Side-chain swaps in a nanobody designed against a Streptomycetaceae carrier domain

The starting design is a nanobody (VHH) that lies against a mostly helical face of its target, a carrier domain-containing protein from Streptomycetaceae, using its framework as well as CDR1 and CDR3. All structures and effects on binding described here are computed rather than measured.

Target sequence: MNGRELLAQCVSAPGVLDSLTDDQDLREAGLNSGEIVLAVMRLEERLGRALDDDEIASVTTIAGIDALLRPAGGPTADTQDAA

Starting design: QVQLQESGGGLVQPGSSLRLSCAASGFSSSPTVEHWVRQAPGKGPEWVSSIEIRSGTTNYATSVKGRFSISRDNPSKTLYLQMNSLRPEDSAVYYCAAVYKELIGGEEIIKVYRGQGTQVTVSS

This is the structural model for those sequences.
Amino acid sequence: MNGRELLAQCVSAPGVLDSLTDDQDLREAGLNSGEIVLAVMRLEERLGRALDDDEIASVTTIAGIDALLRPAGGPTADTQDAA
Amino acid sequence: QVQLQESGGGLVQPGSSLRLSCAASGFSSSPTVEHWVRQAPGKGPEWVSSIEIRSGTTNYATSVKGRFSISRDNPSKTLYLQMNSLRPEDSAVYYCAAVYKELIGGEEIIKVYRGQGTQVTVSS
């Protein structure tokens, strides 16, 4: 599972994710804090642990979520979907 | 540090009411918004309601609109969820969550806290 797939389970209108770049701030793109809370909860469930403050701060971009989901030593994806 | 403690859950019959409370301690400042979320066994978490602390603006999921009412006593830092006309599908662990925004070096940093939850079971 990647960050876009995780966020699709948290938002009411998943189509909004299609136009976002990986580095775009989700809150400025229209995700409310309730959707961010759901994302944090799904991440904690998947990781089997609580997120710390720095990790929670990174949940504001798709790239930040992808980084949290990445296993240690996995490949780094630095691709943006900017138009 | 910041701690949230939910209470008020229980086992009730359909059509009953319950009032959940969320007591907060260790806050040095007020959160921007507080939420109720719930999670039934084997399901993903579901957003229920929110209240914006400064404006008092409330929002509800369509599944609970008209039955649930969120409120906050700002002096005591206590969040409430009044749940009326409870249905079996409302059965879940209910969590409160607090969202803070801090401005550090011109950048907005978000912090999220949640409690351990309180069980609500609606069964005949």

Residues are numbered sequentially along each chain, not by an antibody scheme. Binder framework residues V37, P45, W47 and Y95 cover a hydrophobic patch around target L38 and M41. Beside them, binder Q39 hydrogen-bonds to target E45, and binder R114 forms a salt bridge with target E44. In CDR1, H35 lies over target S33 and G34 and hydrogen-bonds to the serine. In CDR3, A97, V99 and V112 meet target V37, S33 and I56, respectively, while I110 rests against target R27 and E108 forms a salt bridge with it. Each step swaps binder residues in the working design, the best variant so far, and is compared with that design.

The first step, S30P+K101W, is expected to enhance affinity. Position 30 in CDR1 has no stable contact as either serine or proline. In CDR3, K101 also lacks a partner, but the tryptophan lies against target R27, and binder I110 gains contact with target I36. An aromatic ring plausibly suits an arginine neighbor better than another positive charge does, although the effects of the two swaps cannot be separated. Both enter the working design.

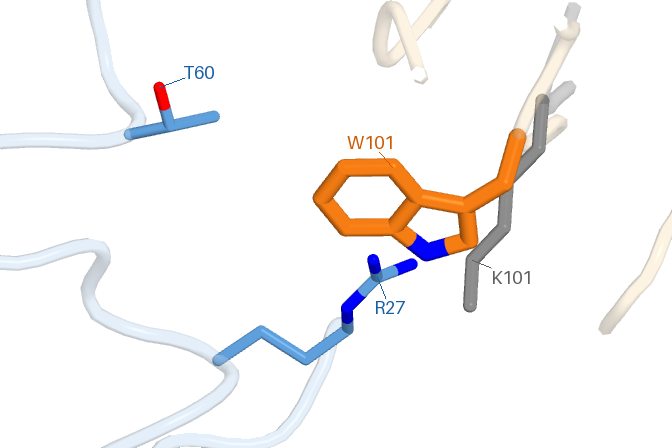
K101W is shown with target R27 and T60, with the old side chain in gray, the new one in orange and target residues in blue. Here and below, any dashes link polar atoms that lie close in one sampled model; some don't hold up in repeat predictions, and the text doesn't count them.

With I109W in CDR3, affinity is expected to fall. Isoleucine only grazes target A57, whereas tryptophan settles against it. The added contact does not explain the loss, but it shows that touching more of the target need not improve a design. I109 stays.

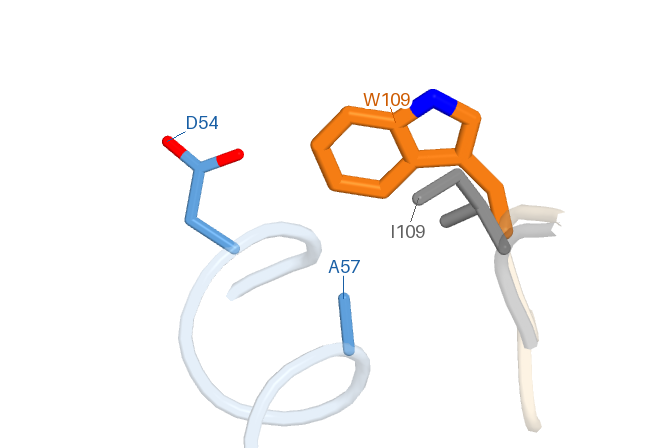
I109W is shown beside target D54 and A57.

V99L, also in CDR3, is expected to reduce affinity. Both side chains meet target S33, but with leucine present, binder I110 loses its contact with target I36. The extra carbon may crowd this spot and shift the loop. The working design keeps valine.

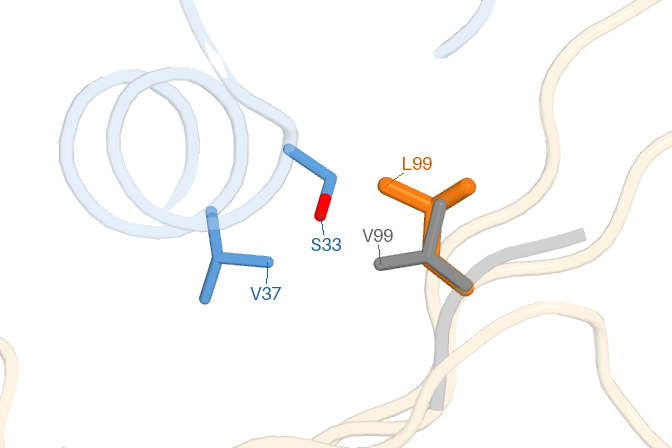
V99L is shown with target S33 and V37.

For the CDR3 pair W101L+I110F, the prediction is reduced affinity. Leucine hardly reaches target R27, which the tryptophan covers. In the working design, I110 touches target I36, I56 and T60; phenylalanine keeps I36 and T60 but trades I56 for R27. Binder E108 also comes close to the like-charged target D25. Any of these changes could contribute, and neither swap is kept.

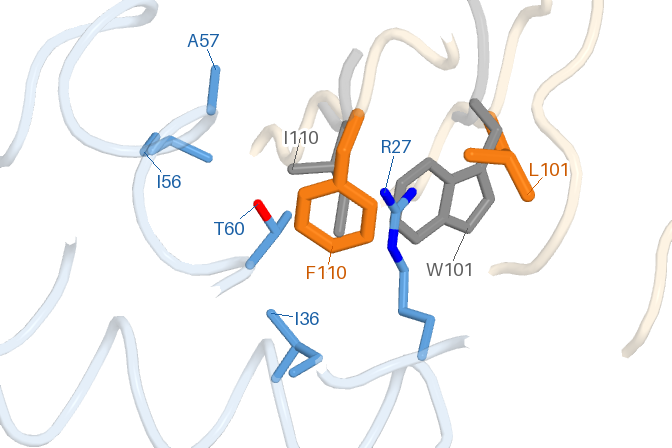
W101L+I110F is shown among target R27, I36, I56, A57 and T60.

Swapping V33L into CDR1 is expected to lower affinity. Valine and leucine both make only glancing contact with target S33, so the contacts offer no explanation. The binder retains V33.

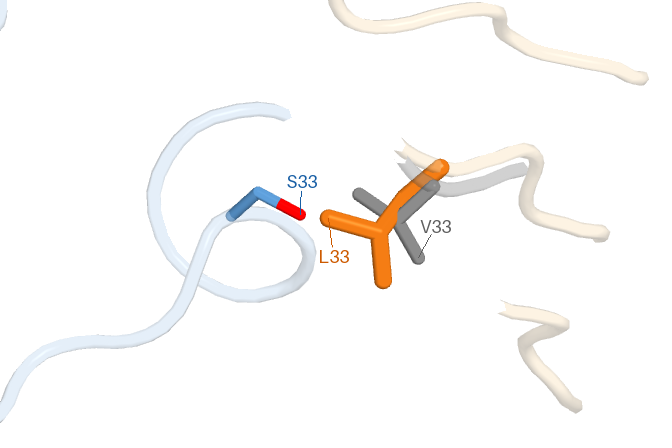
V33L is shown next to target S33.

H35T, further along CDR1, is expected to reduce affinity sharply. Histidine hydrogen-bonds to target S33 and lies against G34, while the shorter threonine scarcely reaches either. Binder W47 picks up contact with target G34, but binder I110 loses target I36 and T60. Glycine has no side chain to offer, so the binder probably has to supply the bulk that fills this space. H35 remains.

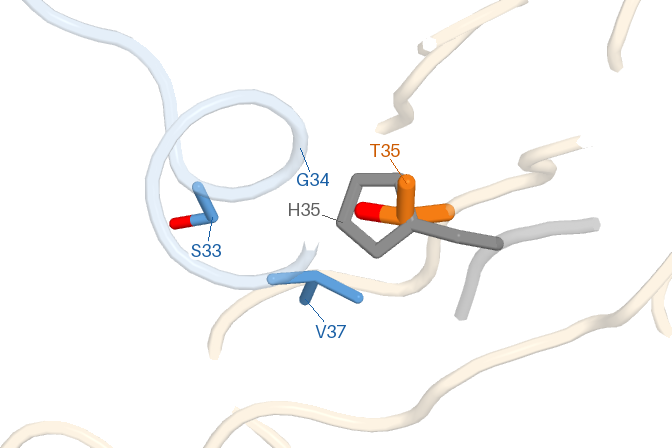
H35T is shown with target S33, G34 and V37.

The CDR1 swap S28T leaves predicted affinity about the same. Neither serine nor threonine has a lasting contact with the target, which fits the lack of effect from an added methyl group. The swap is not carried forward.

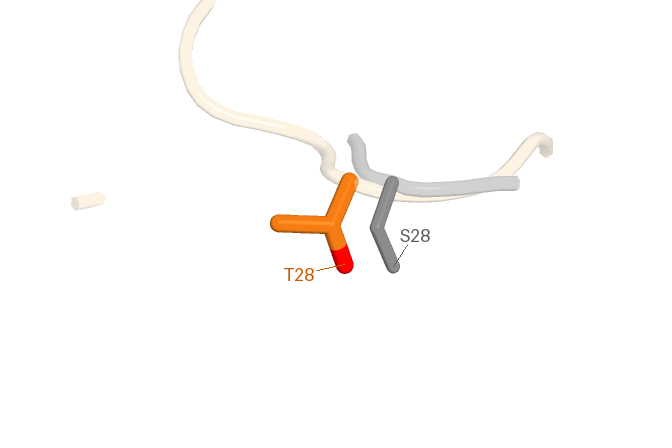
S28T is shown with no target residue close enough to be drawn.

Together, V99T+E108K in CDR3 are expected to reduce affinity. Threonine stays against target S33 and adds a hydrogen bond to it, though binder H35 loses contact with target G34. Lysine gives up the salt bridge that E108 makes with target R27 and finds no stable partner. Reversing the charge beside an arginine is a likely cost, but a polar group at position 99 may also be unfavorable. Both swaps are dropped.

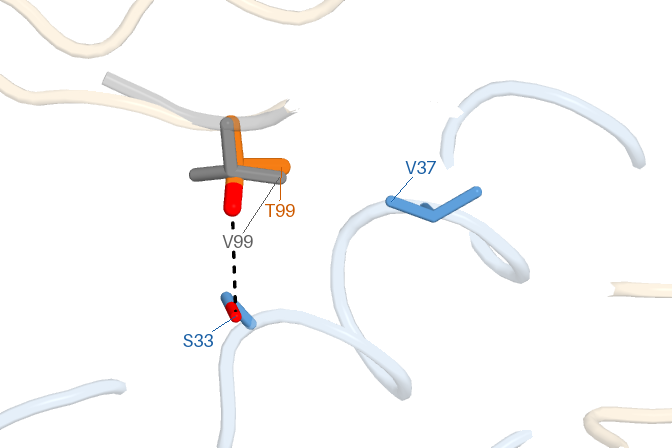
V99T is shown beside target S33 and V37.

I110L in CDR3 is expected to enhance affinity. Leucine keeps the contacts that isoleucine makes with target I36, I56 and T60, and also reaches V59 in a target loop. The two side chains have the same size and differ in where they branch, so the gain probably reflects a better fit to this largely hydrophobic site. L110 joins P30 and W101 in the working design.

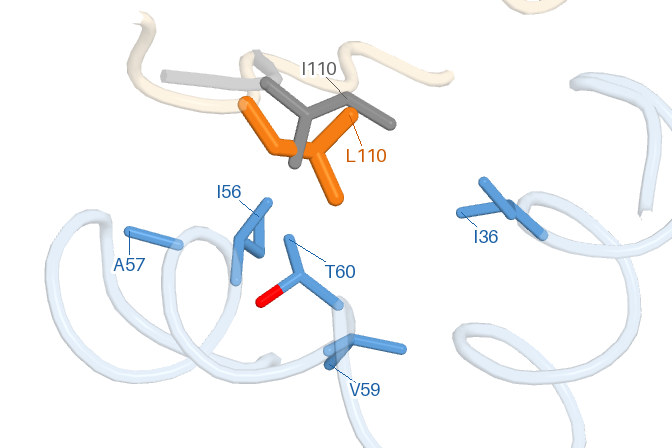
I110L is shown among target I36, I56, A57, V59 and T60.

At the same position, L110Y brings a large expected reduction in affinity. Tyrosine still touches target I36 and T60, but it leaves I56 and V59 and meets R27 instead. Binder W101 also loses a contact with target T60 that it has in the working design. The pattern resembles that of phenylalanine, suggesting that a rigid ring cannot settle where leucine does. L110 is retained.

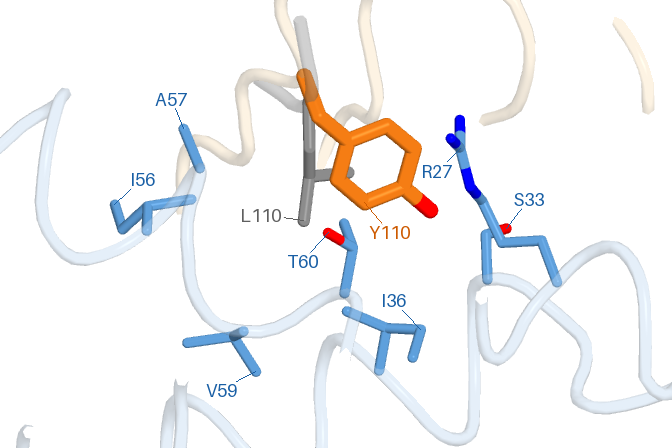
L110Y is shown with target residues including R27, I36, I56, V59 and T60.

The combination W101Y+L110Y is expected to reduce affinity greatly. Y101 keeps the tryptophan's contact with target R27 but not with T60, and Y110 again misses target I56 and V59. In the framework, binder V37 loses contact with target V37. Since L110Y alone produces a large drop, this step says little about tyrosine at position 101. Neither swap is adopted.

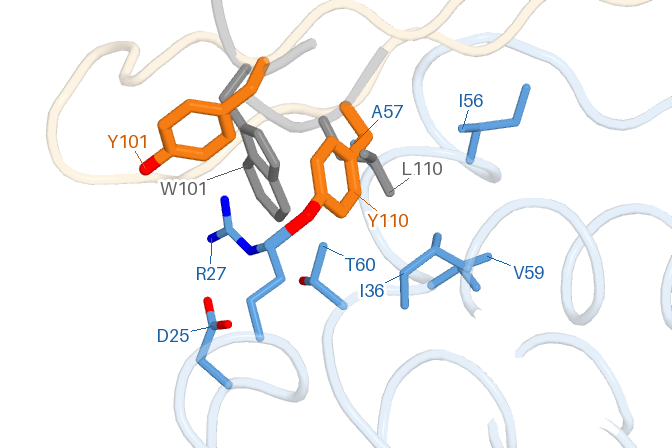
W101Y+L110Y is shown with target residues including D25, R27, I56, V59 and T60.

With V99R+L110M in CDR3, expected affinity falls steeply. V99 and L110 sit against target S33 and the site around target I56, respectively, but the variant cannot be placed reliably on the target, so its contacts are unknown. A long, charged arginine may be hard to accommodate where even leucine is unfavorable, though this step alone cannot divide the loss between the swaps. The working design is unchanged.

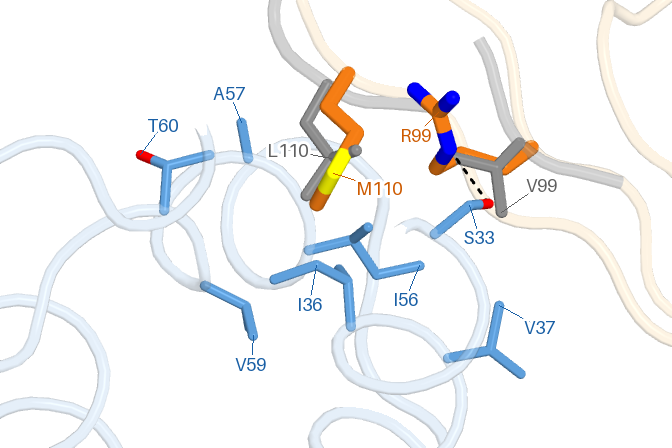
V99R+L110M is shown with target residues including S33, I36, V37, I56 and V59.

H35I in CDR1 is expected to leave affinity essentially unchanged. Isoleucine cannot form the hydrogen bond to target S33, yet it still covers S33 and G34. Binder V33, W47 and W101 gain contacts with target S33, G34 and I36, respectively, while binder V37 loses target V37 and binder L110 loses target I36. Set beside H35T, this suggests that filling the space matters more than the hydrogen bond itself. With no clear gain, histidine stays.

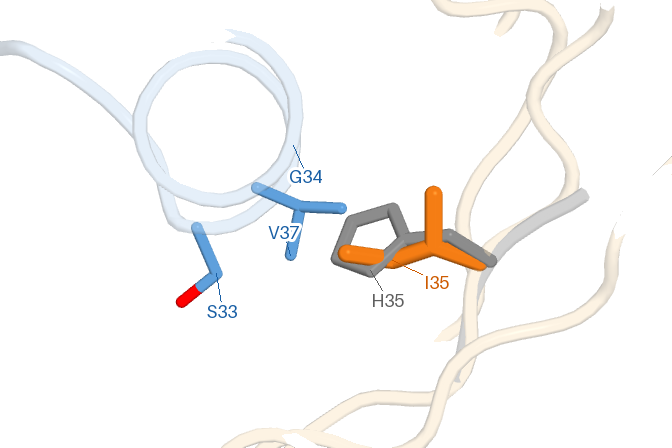
H35I is shown with target S33, G34 and V37.

The adjacent CDR3 swaps E108Y+I109F are expected to reduce affinity. The salt bridge from E108 to target R27 disappears, as does the light touch of I109 on target A57, and neither ring finds a steady partner. Both variants that replace E108 fare worse, which is consistent with a useful salt bridge, but each carries a second swap that could be responsible. The pair is set aside.

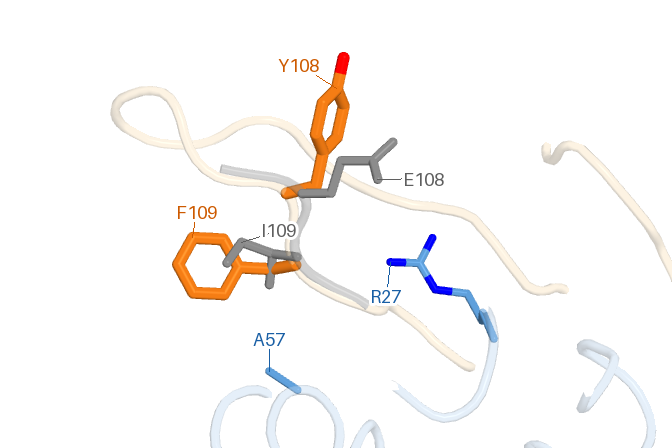
E108Y+I109F is shown beside target R27 and A57.

On its own, L110M in CDR3 is expected to reduce affinity. Methionine meets target I36, I56, V59 and T60 just as leucine does, although binder V37 loses contact with target V37. The flexible, unbranched chain may fill the site less snugly. The drop is smaller than with V99R+L110M, which suggests that the arginine adds a cost of its own. Leucine stays in the working design.

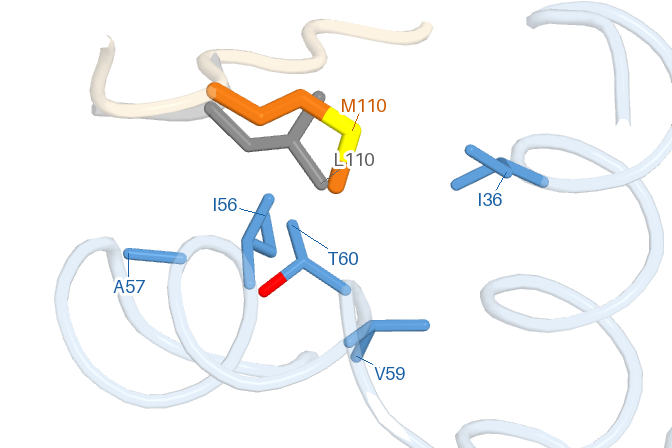
L110M is shown among target I36, I56, A57, V59 and T60.

T32D+Y100L, spanning CDR1 and CDR3, is expected to enhance affinity. Neither position has a stable target contact before or after, and binder L110 loses its contact with target I36, so the contacts do not account for the gain. An indirect effect on loop shape is possible, and neither swap can be credited alone. Both pass into the working design.

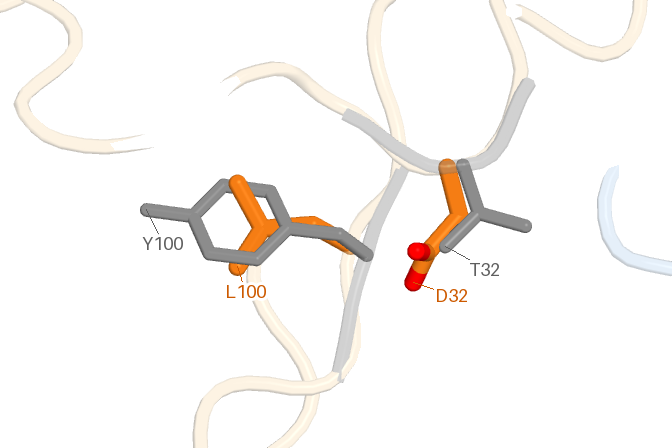
T32D+Y100L is shown with no target residue near enough to be drawn.

With V33Q in CDR1, affinity is expected to stay about level. Valine only brushes target S33, whereas glutamine hydrogen-bonds to it. The new bond may do little more than repay the cost of taking a polar side chain out of water. The binder keeps V33.

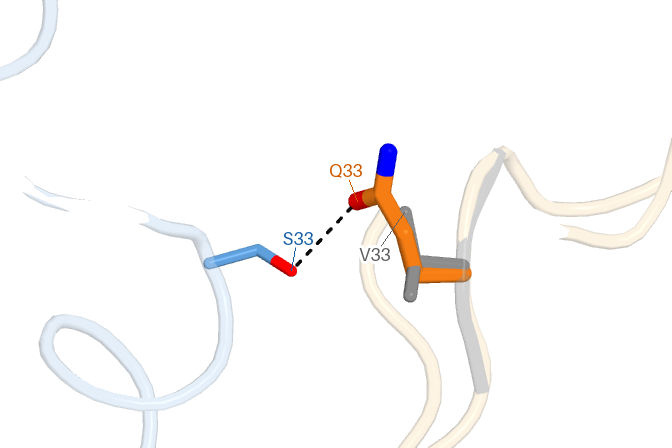
V33Q is shown next to target S33.

The best design overall carries S30P+T32D+Y100L+K101W+I110L. It is expected to have far higher affinity than the starting design, and its interface is predicted with confidence.

Final design: QVQLQESGGGLVQPGSSLRLSCAASGFSSPPDVEHWVRQAPGKGPEWVSSIEIRSGTTNYATSVKGRFSISRDNPSKTLYLQMNSLRPEDSAVYYCAAVLWELIGGEEILKVYRGQGTQVTVSS

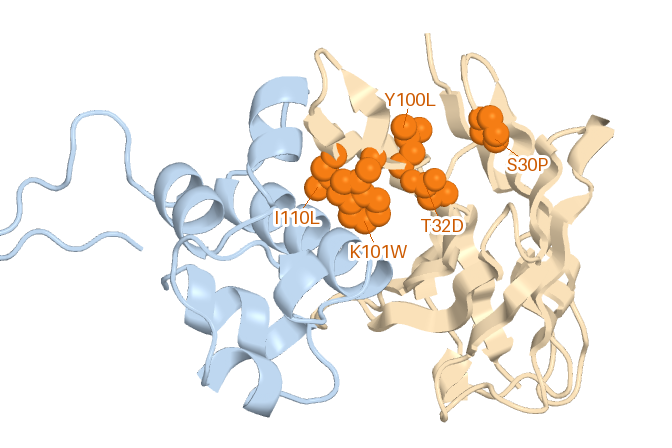
The final complex is shown with the target in pale blue, the binder in pale orange and the side chains that differ from the start as orange spheres.

Against this target, the predictions favor a closely fitted hydrophobic surface with complementary charges beside it. The best design keeps framework V37, P45, W47 and Y95 over the patch around target L38 and M41, with binder Q39 and R114 paired to target E45 and E44, and binder A97 and V112 on target V37 and I56. None of these positions is varied, so their individual importance is untested.

Among the varied binder positions, 110 favors leucine against target I56, V59 and T60, ahead of isoleucine, methionine and especially tyrosine. Position 35 favors a side chain large enough to cover target S33 and G34, either histidine or isoleucine, and position 99 favors a compact valine. Tryptophan at 101 and glutamate at 108 are the preferred partners for target R27, though that evidence comes only from paired swaps, as does the support for P30, D32 and L100, which make no stable target contact. The predictions disfavor aromatic rings at 109 or 110, larger side chains at 99, leucine at 33 and a short threonine at 35. An extra contact or hydrogen bond is not enough in itself to raise expected affinity.